Mutations in a minibinder designed against bacterial large ribosomal subunit protein uL10

Target sequence: MERSQKEALIQEYNEIFSSAVSGVLVEYQGTTVEELTKLRKDLNAQGSRFRVLKNSLAKRAAAGTPYEGLADYFVKTRAFVYSDTDAAAAPKVITKAVKDNEKLKLIAGGLVTGETGVMLDAAGVEALGNLPSRDELLAKLLFLLNAPITNFARVLNEIPASFVRVLQAVADSKE

Starting binder sequence: QQLDFDFGVLSGGVEDLENELIFFFAMLYLLAREIERNKGVSEDEIERVVKEAQQYAKKLAQKYLNQ

The predicted pose of the binder on its target:
Amino acid sequence: MERSQKEALIQEYNEIFSSAVSGVLVEYQGTTVEELTKLRKDLNAQGSRFRVLKNSLAKRAAAGTPYEGLADYFVKTRAFVYSDTDAAAAPKVITKAVKDNEKLKLIAGGLVTGETGVMLDAAGVEALGNLPSRDELLAKLLFLLNAPITNFARVLNEIPASFVRVLQAVADSKE
Amino acid sequence: QQLDFDFGVLSGGVEDLENELIFFFAMLYLLAREIERNKGVSEDEIERVVKEAQQYAKKLAQKYLNQ
């Protein structure tokens, strides 16, 4: 690859990492062309895009962006699935796709607000992909406003018992 | 031991209220996992961070009402 082609690709990746509100890294080795074509269609229908990464160039491009925290994951066969507009779109499509295709693996991801990024491991991205509808999320938000601190765990789904026990102890000490 | 979570990062950087909601729940998920992993976190520190999250939830709900 010529130097000018490398620089153009770094610039394209940098623009993606600088503008995406959410992104998911996937491993796609062994996935057929037909499977990837269907995945691209499903993603495009939700306003997301699928971009294969050249790992060394992606590492350079991510530096100084909110996705810098993903750089250690740019190994093996990676693609970046992202949206500029909808934080939940890529996680939802990918979480569903990996259930249907064992060759497609969810690696990590990130959410970005302003200049700040929150990096997520595979379990965190999966949790985002399984978030309920907008109306149910709003109901959960309102529940947090009116609930004792101990009910906080119920909103987060599958919270460890140790966390619930600590919150209960805190509430009891406030009597 | 202190939890390094600041929900204030959401207040200035998100133009889309729907994305702000998703981001908030992602941060709650990470908070729950950190509390599970970090057995040394005091009950007082957990209470502090959870109350900060509840205060932010109130602000976020108010944004929906004012929209």

All structures and binding effects described here were predicted by computation, and none was measured in a laboratory.

1. The first candidate carried the binder mutation E18->D, and its predicted effect was positive. In the binder's first helix, both glutamate and aspartate packed against target R134 and formed a salt bridge with it. The shorter acid may have seated the binder slightly differently, since binder Q54 gained a hydrogen bond to the backbone of target L144 while some other contacts lapsed. This candidate became the incumbent, the best design so far.

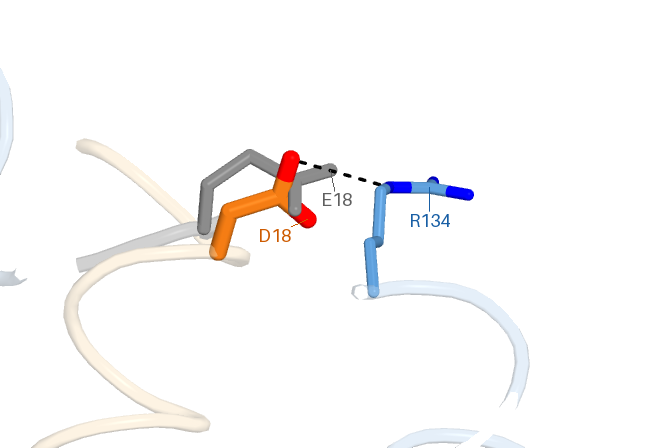
E18->D beside target R134, with the old side chain in gray, the new one in orange and target residues in blue. The close-ups each come from a single predicted structure, whose polar contacts are dashed; some don't hold up in repeat predictions, and the text doesn't count them.

2. Combining Y29->K, A32->M and Y64->W had a negative predicted effect. In the first helix, Y29 had lain against target A123, G124 and A127, whereas lysine touched A127 and L131 and formed a salt bridge with E158. M32 added target L156 to its contact with F163, and W64, in the second helix, added target R134 to L138. These gains may not have repaid the loss of an aromatic ring against small target residues, although no mutation was isolated.

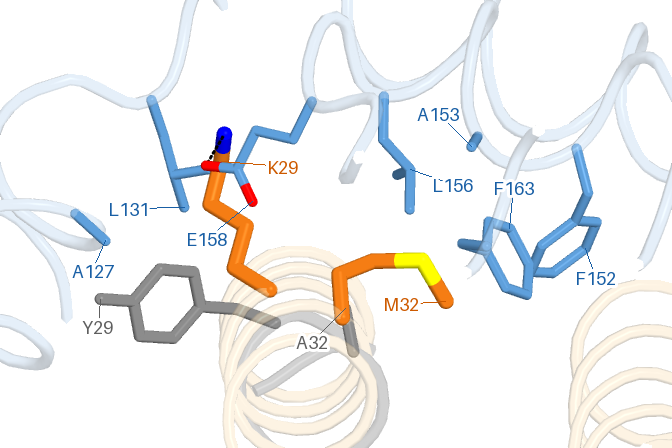
Y29->K and A32->M among target A127, L131, L156, E158 and F163.

3. For A32->R alone, the predicted effect was negative. Arginine kept the alanine's contact with target F163 and added I159, but it formed no salt bridge. Placing a charge against these nonpolar side chains may have been costly. Elsewhere, binder L10 lost its contact with target T113.

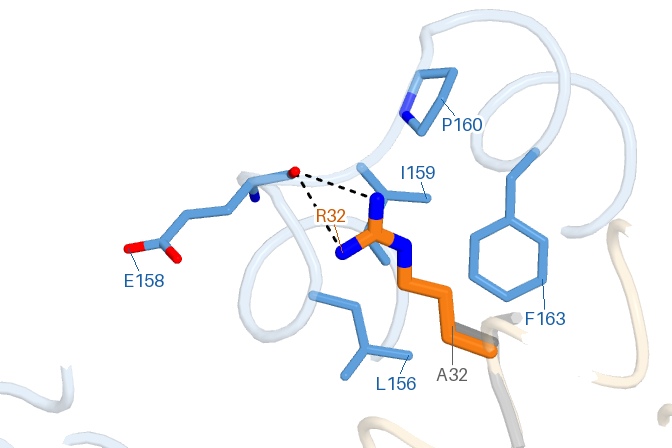
A32->R near target I159, P160 and F163.

4. G12->E, A32->R and E43->Q together also gave a negative predicted effect. Position 12, in the binder's N-terminal loop, had no steady target contact in either form. R32 rested on target L156 instead of F163, and in the second helix Q43 only grazed target V170, against which glutamate had packed. A32->R had been unfavorable alone and could account for the result.

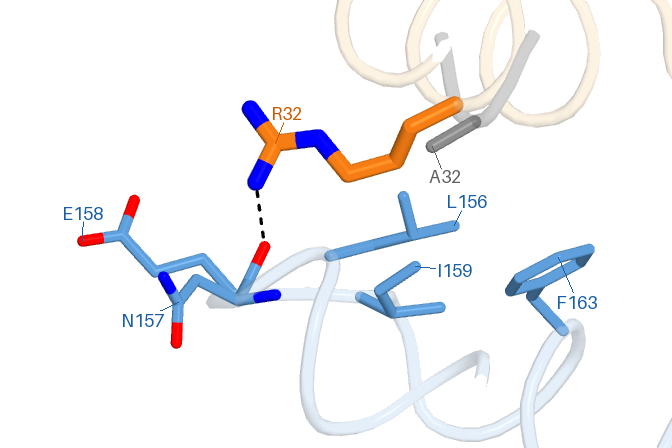
A32->R with target L156, I159 and F163.

5. The next candidate carried L21->V, E47->A and Q54->M, with a negative predicted effect. In the first helix, V21 kept target L137 and L141 but no longer reached L138, while position 47 still touched target V170. M54, in the second helix, packed against target I149 and F152 but could not reproduce glutamine's hydrogen bonds to the backbone of L144 and A147. The lost polar anchoring and the smaller side chain at 21 were both plausible causes.

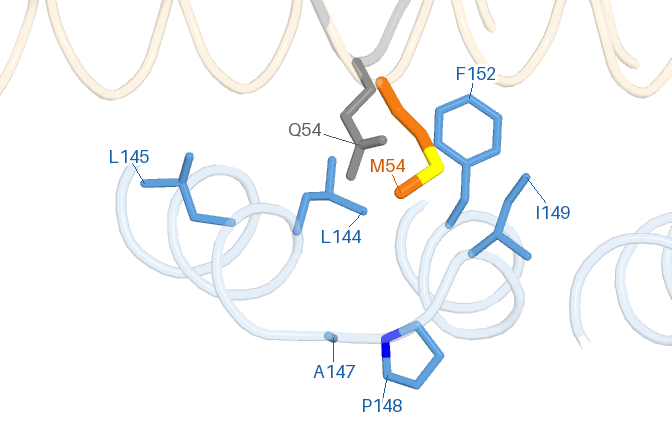
Q54->M beside target L144, A147, I149 and F152.

6. The single mutation L60->M was negative in its predicted effect. Both side chains packed against target L141 from the second helix, and no other contact changed, so the contacts did not explain the result. Branched leucine may simply have fitted better than the more flexible methionine.

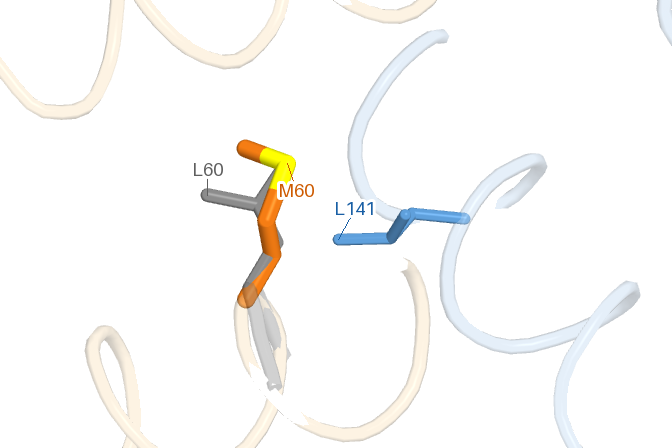
L60->M against target L141.

7. With F23->V, A32->R and R37->K, all in the first helix, the predicted effect was neutral, and the incumbent stayed. F23 had covered target A87, L111, V112 and T113, of which valine kept only L111. R32 hydrogen-bonded to the backbone of target E158, and position 37 had no steady partner before or after. The large ring at 23 thus appeared dispensable in this combination.

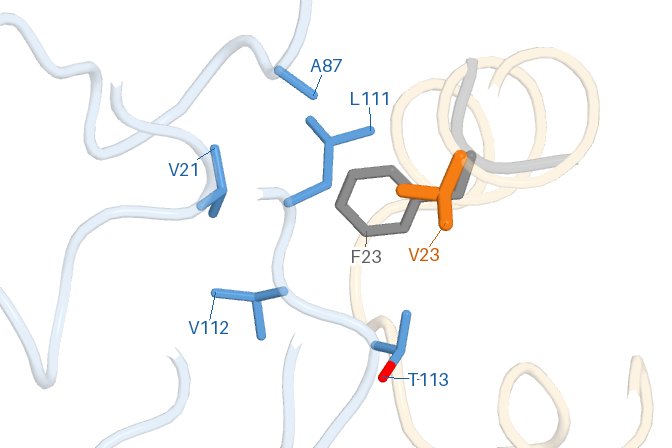
F23->V near target A87, L111, V112 and T113.

8. A26->M, K39->P and V50->G produced a positive predicted effect. In the first helix, A26 had scarcely reached target L111 and L128, but methionine packed against both and against L120, A127 and L131. Position 39, in the loop between the helices, stayed clear of the target, and G50 gave up valine's contacts with target I149, F152 and L167. Filling a leucine-rich hollow with a long nonpolar side chain was the likeliest benefit, though it was not tested separately. All three mutations passed into the new incumbent.

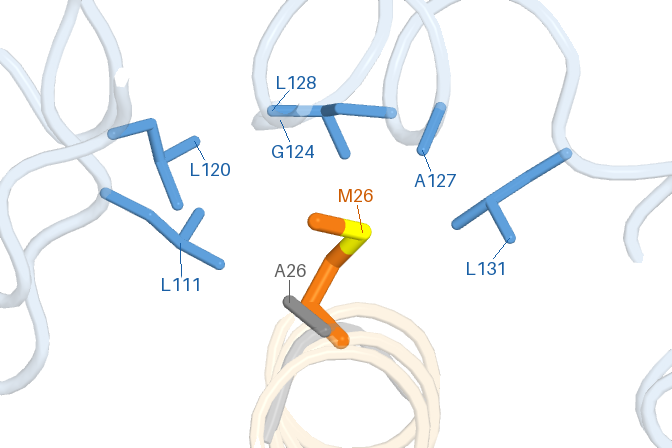
A26->M among target L111, L120, A127, L128 and L131.

9. The predicted effect of F23->I, A32->R and K51->R was positive. I23 kept target L111 and released V112 and T113, while R32 exchanged target P160 and F163 for L156. In the second helix, R51 packed against target I149, where lysine had lacked a steady contact. Binder M26 also gained target G124, and binder L31 gained L156. Since A32->R alone had hurt an earlier incumbent, its effect may have depended on its surroundings, or the other mutations may have outweighed it. This candidate became the incumbent with all three.

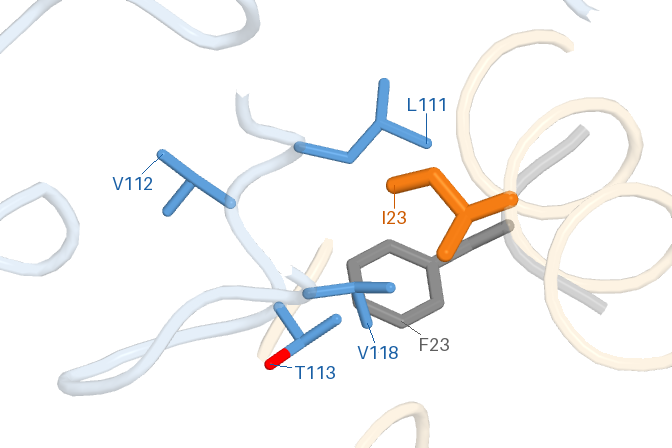
F23->I near target L111, V112 and T113.

10. F25->G, R33->E and L60->F had a strongly negative predicted effect. The complex could not be modelled reliably, so only the former contacts were informative. F25 had packed against target L137, K140, L141 and L144, R33 had formed a salt bridge with target D121, and L60 had touched target L141. Glycine could have destabilized the first helix, glutamate could have repelled D121, and phenylalanine could have crowded L141.

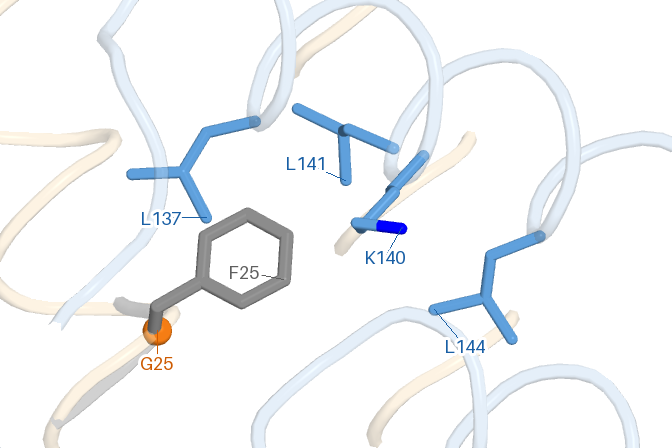
F25->G with target L137, K140, L141 and L144.

11. A negative predicted effect followed from Q54->N, Y64->H and Q67->Y. Q54 had hydrogen-bonded to the backbone of target L144, L145 and A147, but the shorter asparagine only brushed this segment. H64 lost tyrosine's contact with target L138, while Y67, at the binder's C-terminus, gained target L142 and L145. As in candidate 5, the decline accompanied the loss of glutamine's hydrogen bonds, suggesting that both its length and its amide mattered.

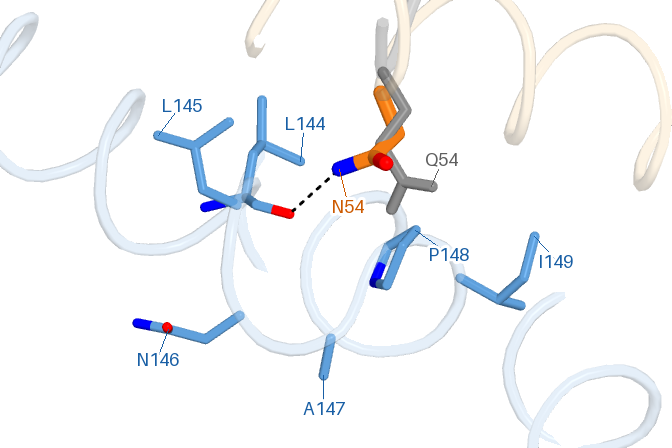
Q54->N beside target L144, L145 and A147.

12. For L30->E, E47->K and Y64->H, the predicted effect was negative and large. E30, in the first helix, still lay against target L120, which put an acid on a hydrophobic surface, probably at a cost in desolvation. K47 lost glutamate's contacts with target I149 and T150, whereas H64 this time kept target L138. The charge at 30 was a plausible cause but was not isolated.

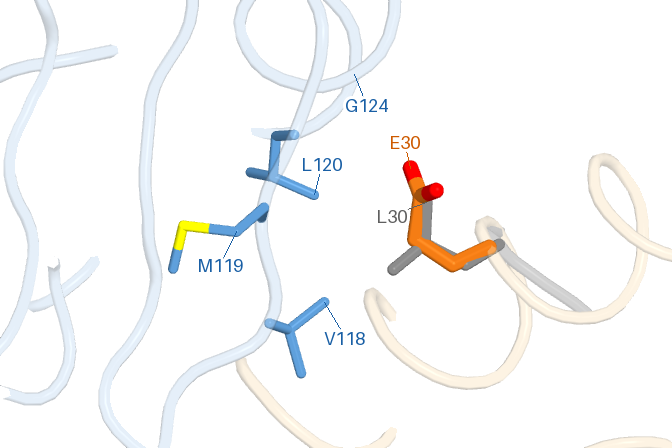
L30->E near target V118, L120 and G124.

13. R37->H left the prediction essentially unchanged, and the incumbent was retained. Arginine had been only marginally in contact with target D121, and histidine had no steady partner. This end of the first helix appeared to contribute little to the interface.

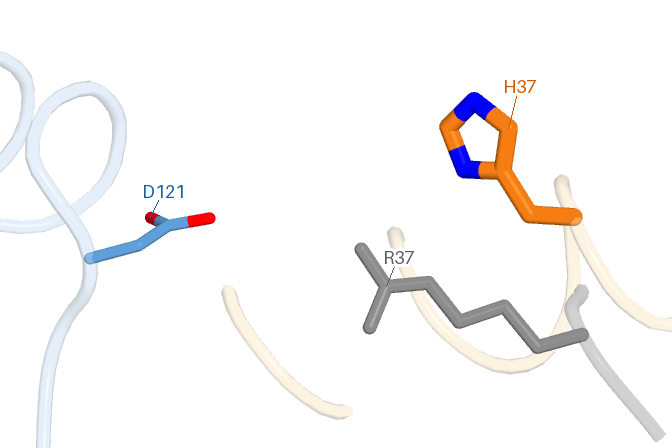
R37->H near target D121.

14. Introducing L21->Y, A53->H and Y64->D gave a strongly negative predicted effect. No dependable binding arrangement emerged. In the incumbent, L21 fitted against target L137, L138 and L141, A53 against target F152, and Y64 against L138. The larger rings at 21 and 53 may have overfilled close-packed sites, and aspartate would have been a poor partner for leucine.

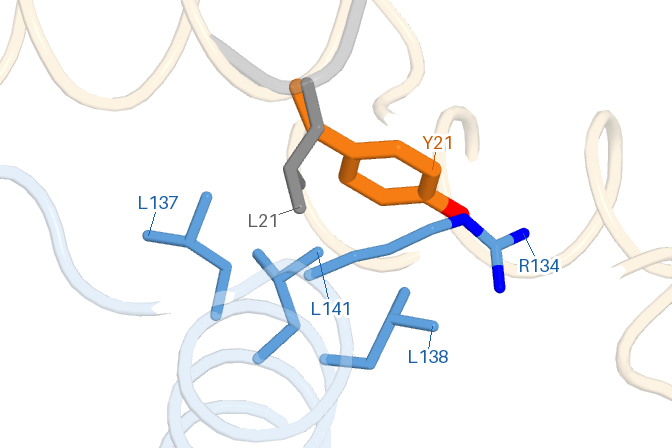
L21->Y with target L137, L138 and L141.

15. I22->V, F24->L and F25->T, adjacent in the first helix, were together neutral in predicted effect and were not carried forward. V22 kept target A87, but L24 only grazed target L141, where phenylalanine had packed against L141 and L144. T25 traded the ring's contacts along the target helix for L131. The contacts did not explain why so much lost packing was tolerated, but neither phenylalanine appeared indispensable.

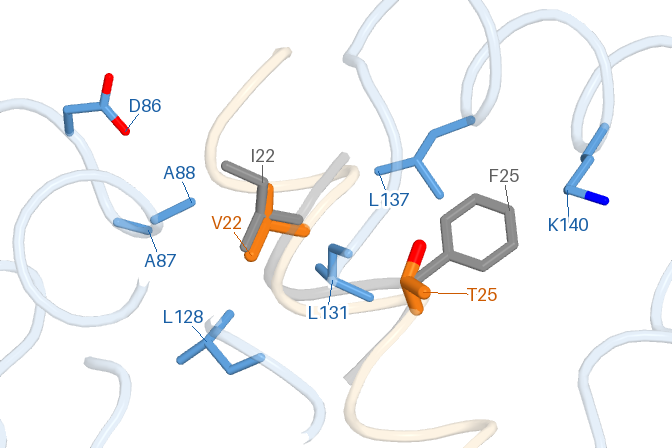
I22->V and F25->T near target A87, L131, L137 and K140.

16. G13->F, F25->S and I46->L yielded a negative predicted effect. F13, in the N-terminal loop, packed against target T113 and G114, which glycine had hardly touched. S25 made only glancing contact with target L131 and L137, and L46, in the second helix, lost target A153. Because threonine had been tolerated at 25, loss of the ring alone was an unlikely explanation. Serine's smaller nonpolar surface or the accompanying mutations may have been responsible.

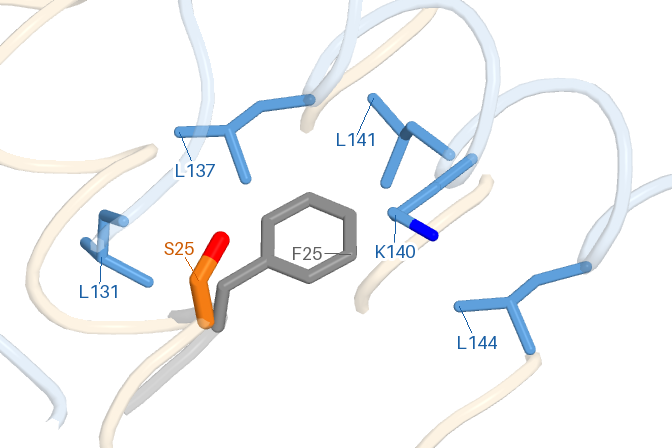
F25->S near target L131, L137, L141 and L144.

17. The predicted effect was negative for F24->H, R32->K and K58->R. H24 largely withdrew from target L141 and L144, K32 moved from target L156 to P160, and position 58, in the second helix, kept target L145. Leucine at 24 had also lost packing without a net penalty, so any cost of histidine more likely came from its polarity. The change at 32 could also have contributed.

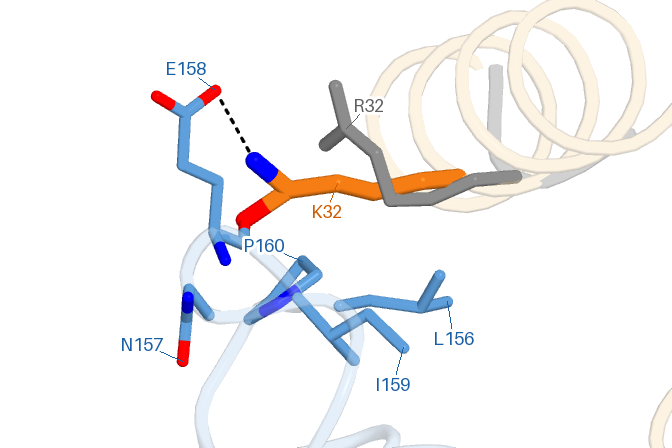
R32->K near target L156 and P160.

18. V9->P, V14->D and M26->I resulted in a negative predicted effect. In the N-terminal loop, P9 made a backbone hydrogen bond to target T113 and packed against T116 and V118, while D14 lost valine's contact with T113. I26 kept target L111, L120, L128 and L131 but missed G124 and A127. The shorter, branched isoleucine may have filled this hollow less fully than methionine, although the loop changes confounded the comparison.

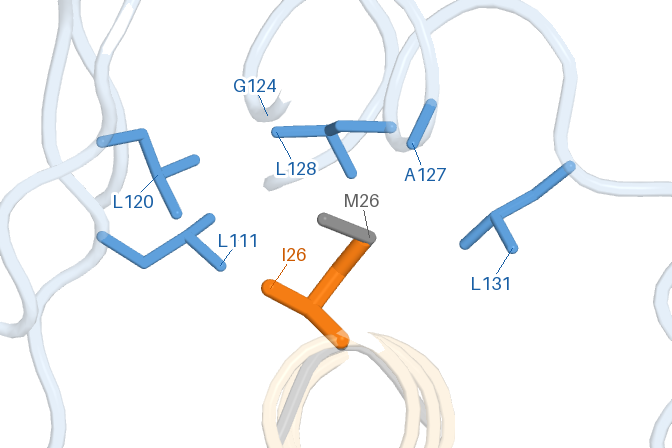
M26->I among target L111, L120, G124, A127, L128 and L131.

Candidate 9 was the best design overall. It differed from the start by E18->D, F23->I, A26->M, A32->R, K39->P, V50->G and K51->R. Its predicted advantage over the starting design was large, and its interface was modelled with confidence.

Final binder sequence: QQLDFDFGVLSGGVEDLDNELIIFFMMLYLLRREIERNPGVSEDEIERVGREAQQYAKKLAQKYLNQ

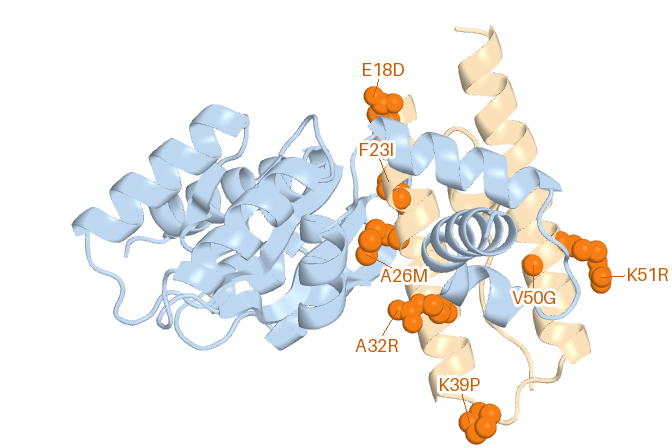
The final complex, with the target in pale blue, the binder in pale orange and the mutated side chains as orange spheres.

The predictions favored a mostly hydrophobic interface with a few well-placed polar anchors. On the binder's first helix, this meant methionine at 26 in the hollow around target L111, L120 and L128, leucine at 21 against target L137, L138 and L141, and a nonpolar residue at 30 against target L120. An aliphatic side chain sufficed at 23, and the rings at 24 and 25 were replaceable in one combination. On the second helix, the favored designs kept alanine at 53 against target F152, leucine at 60 against L141 and tyrosine at 64 against L138. The polar anchors were binder D18 with target R134, binder R33 with target D121, and binder Q54 with the target backbone at L144, L145 and A147.

The predictions disfavored acids facing target leucines or D121, bulky rings at 21 and 53, glycine or serine at 25, and replacements that lost the hydrogen bonds of Q54. These warnings rested on combined mutations and were therefore tentative. Single mutations directly supported only aspartate over glutamate at 18, leucine over methionine at 60, tolerance at 37, and caution about arginine at 32 without accompanying changes.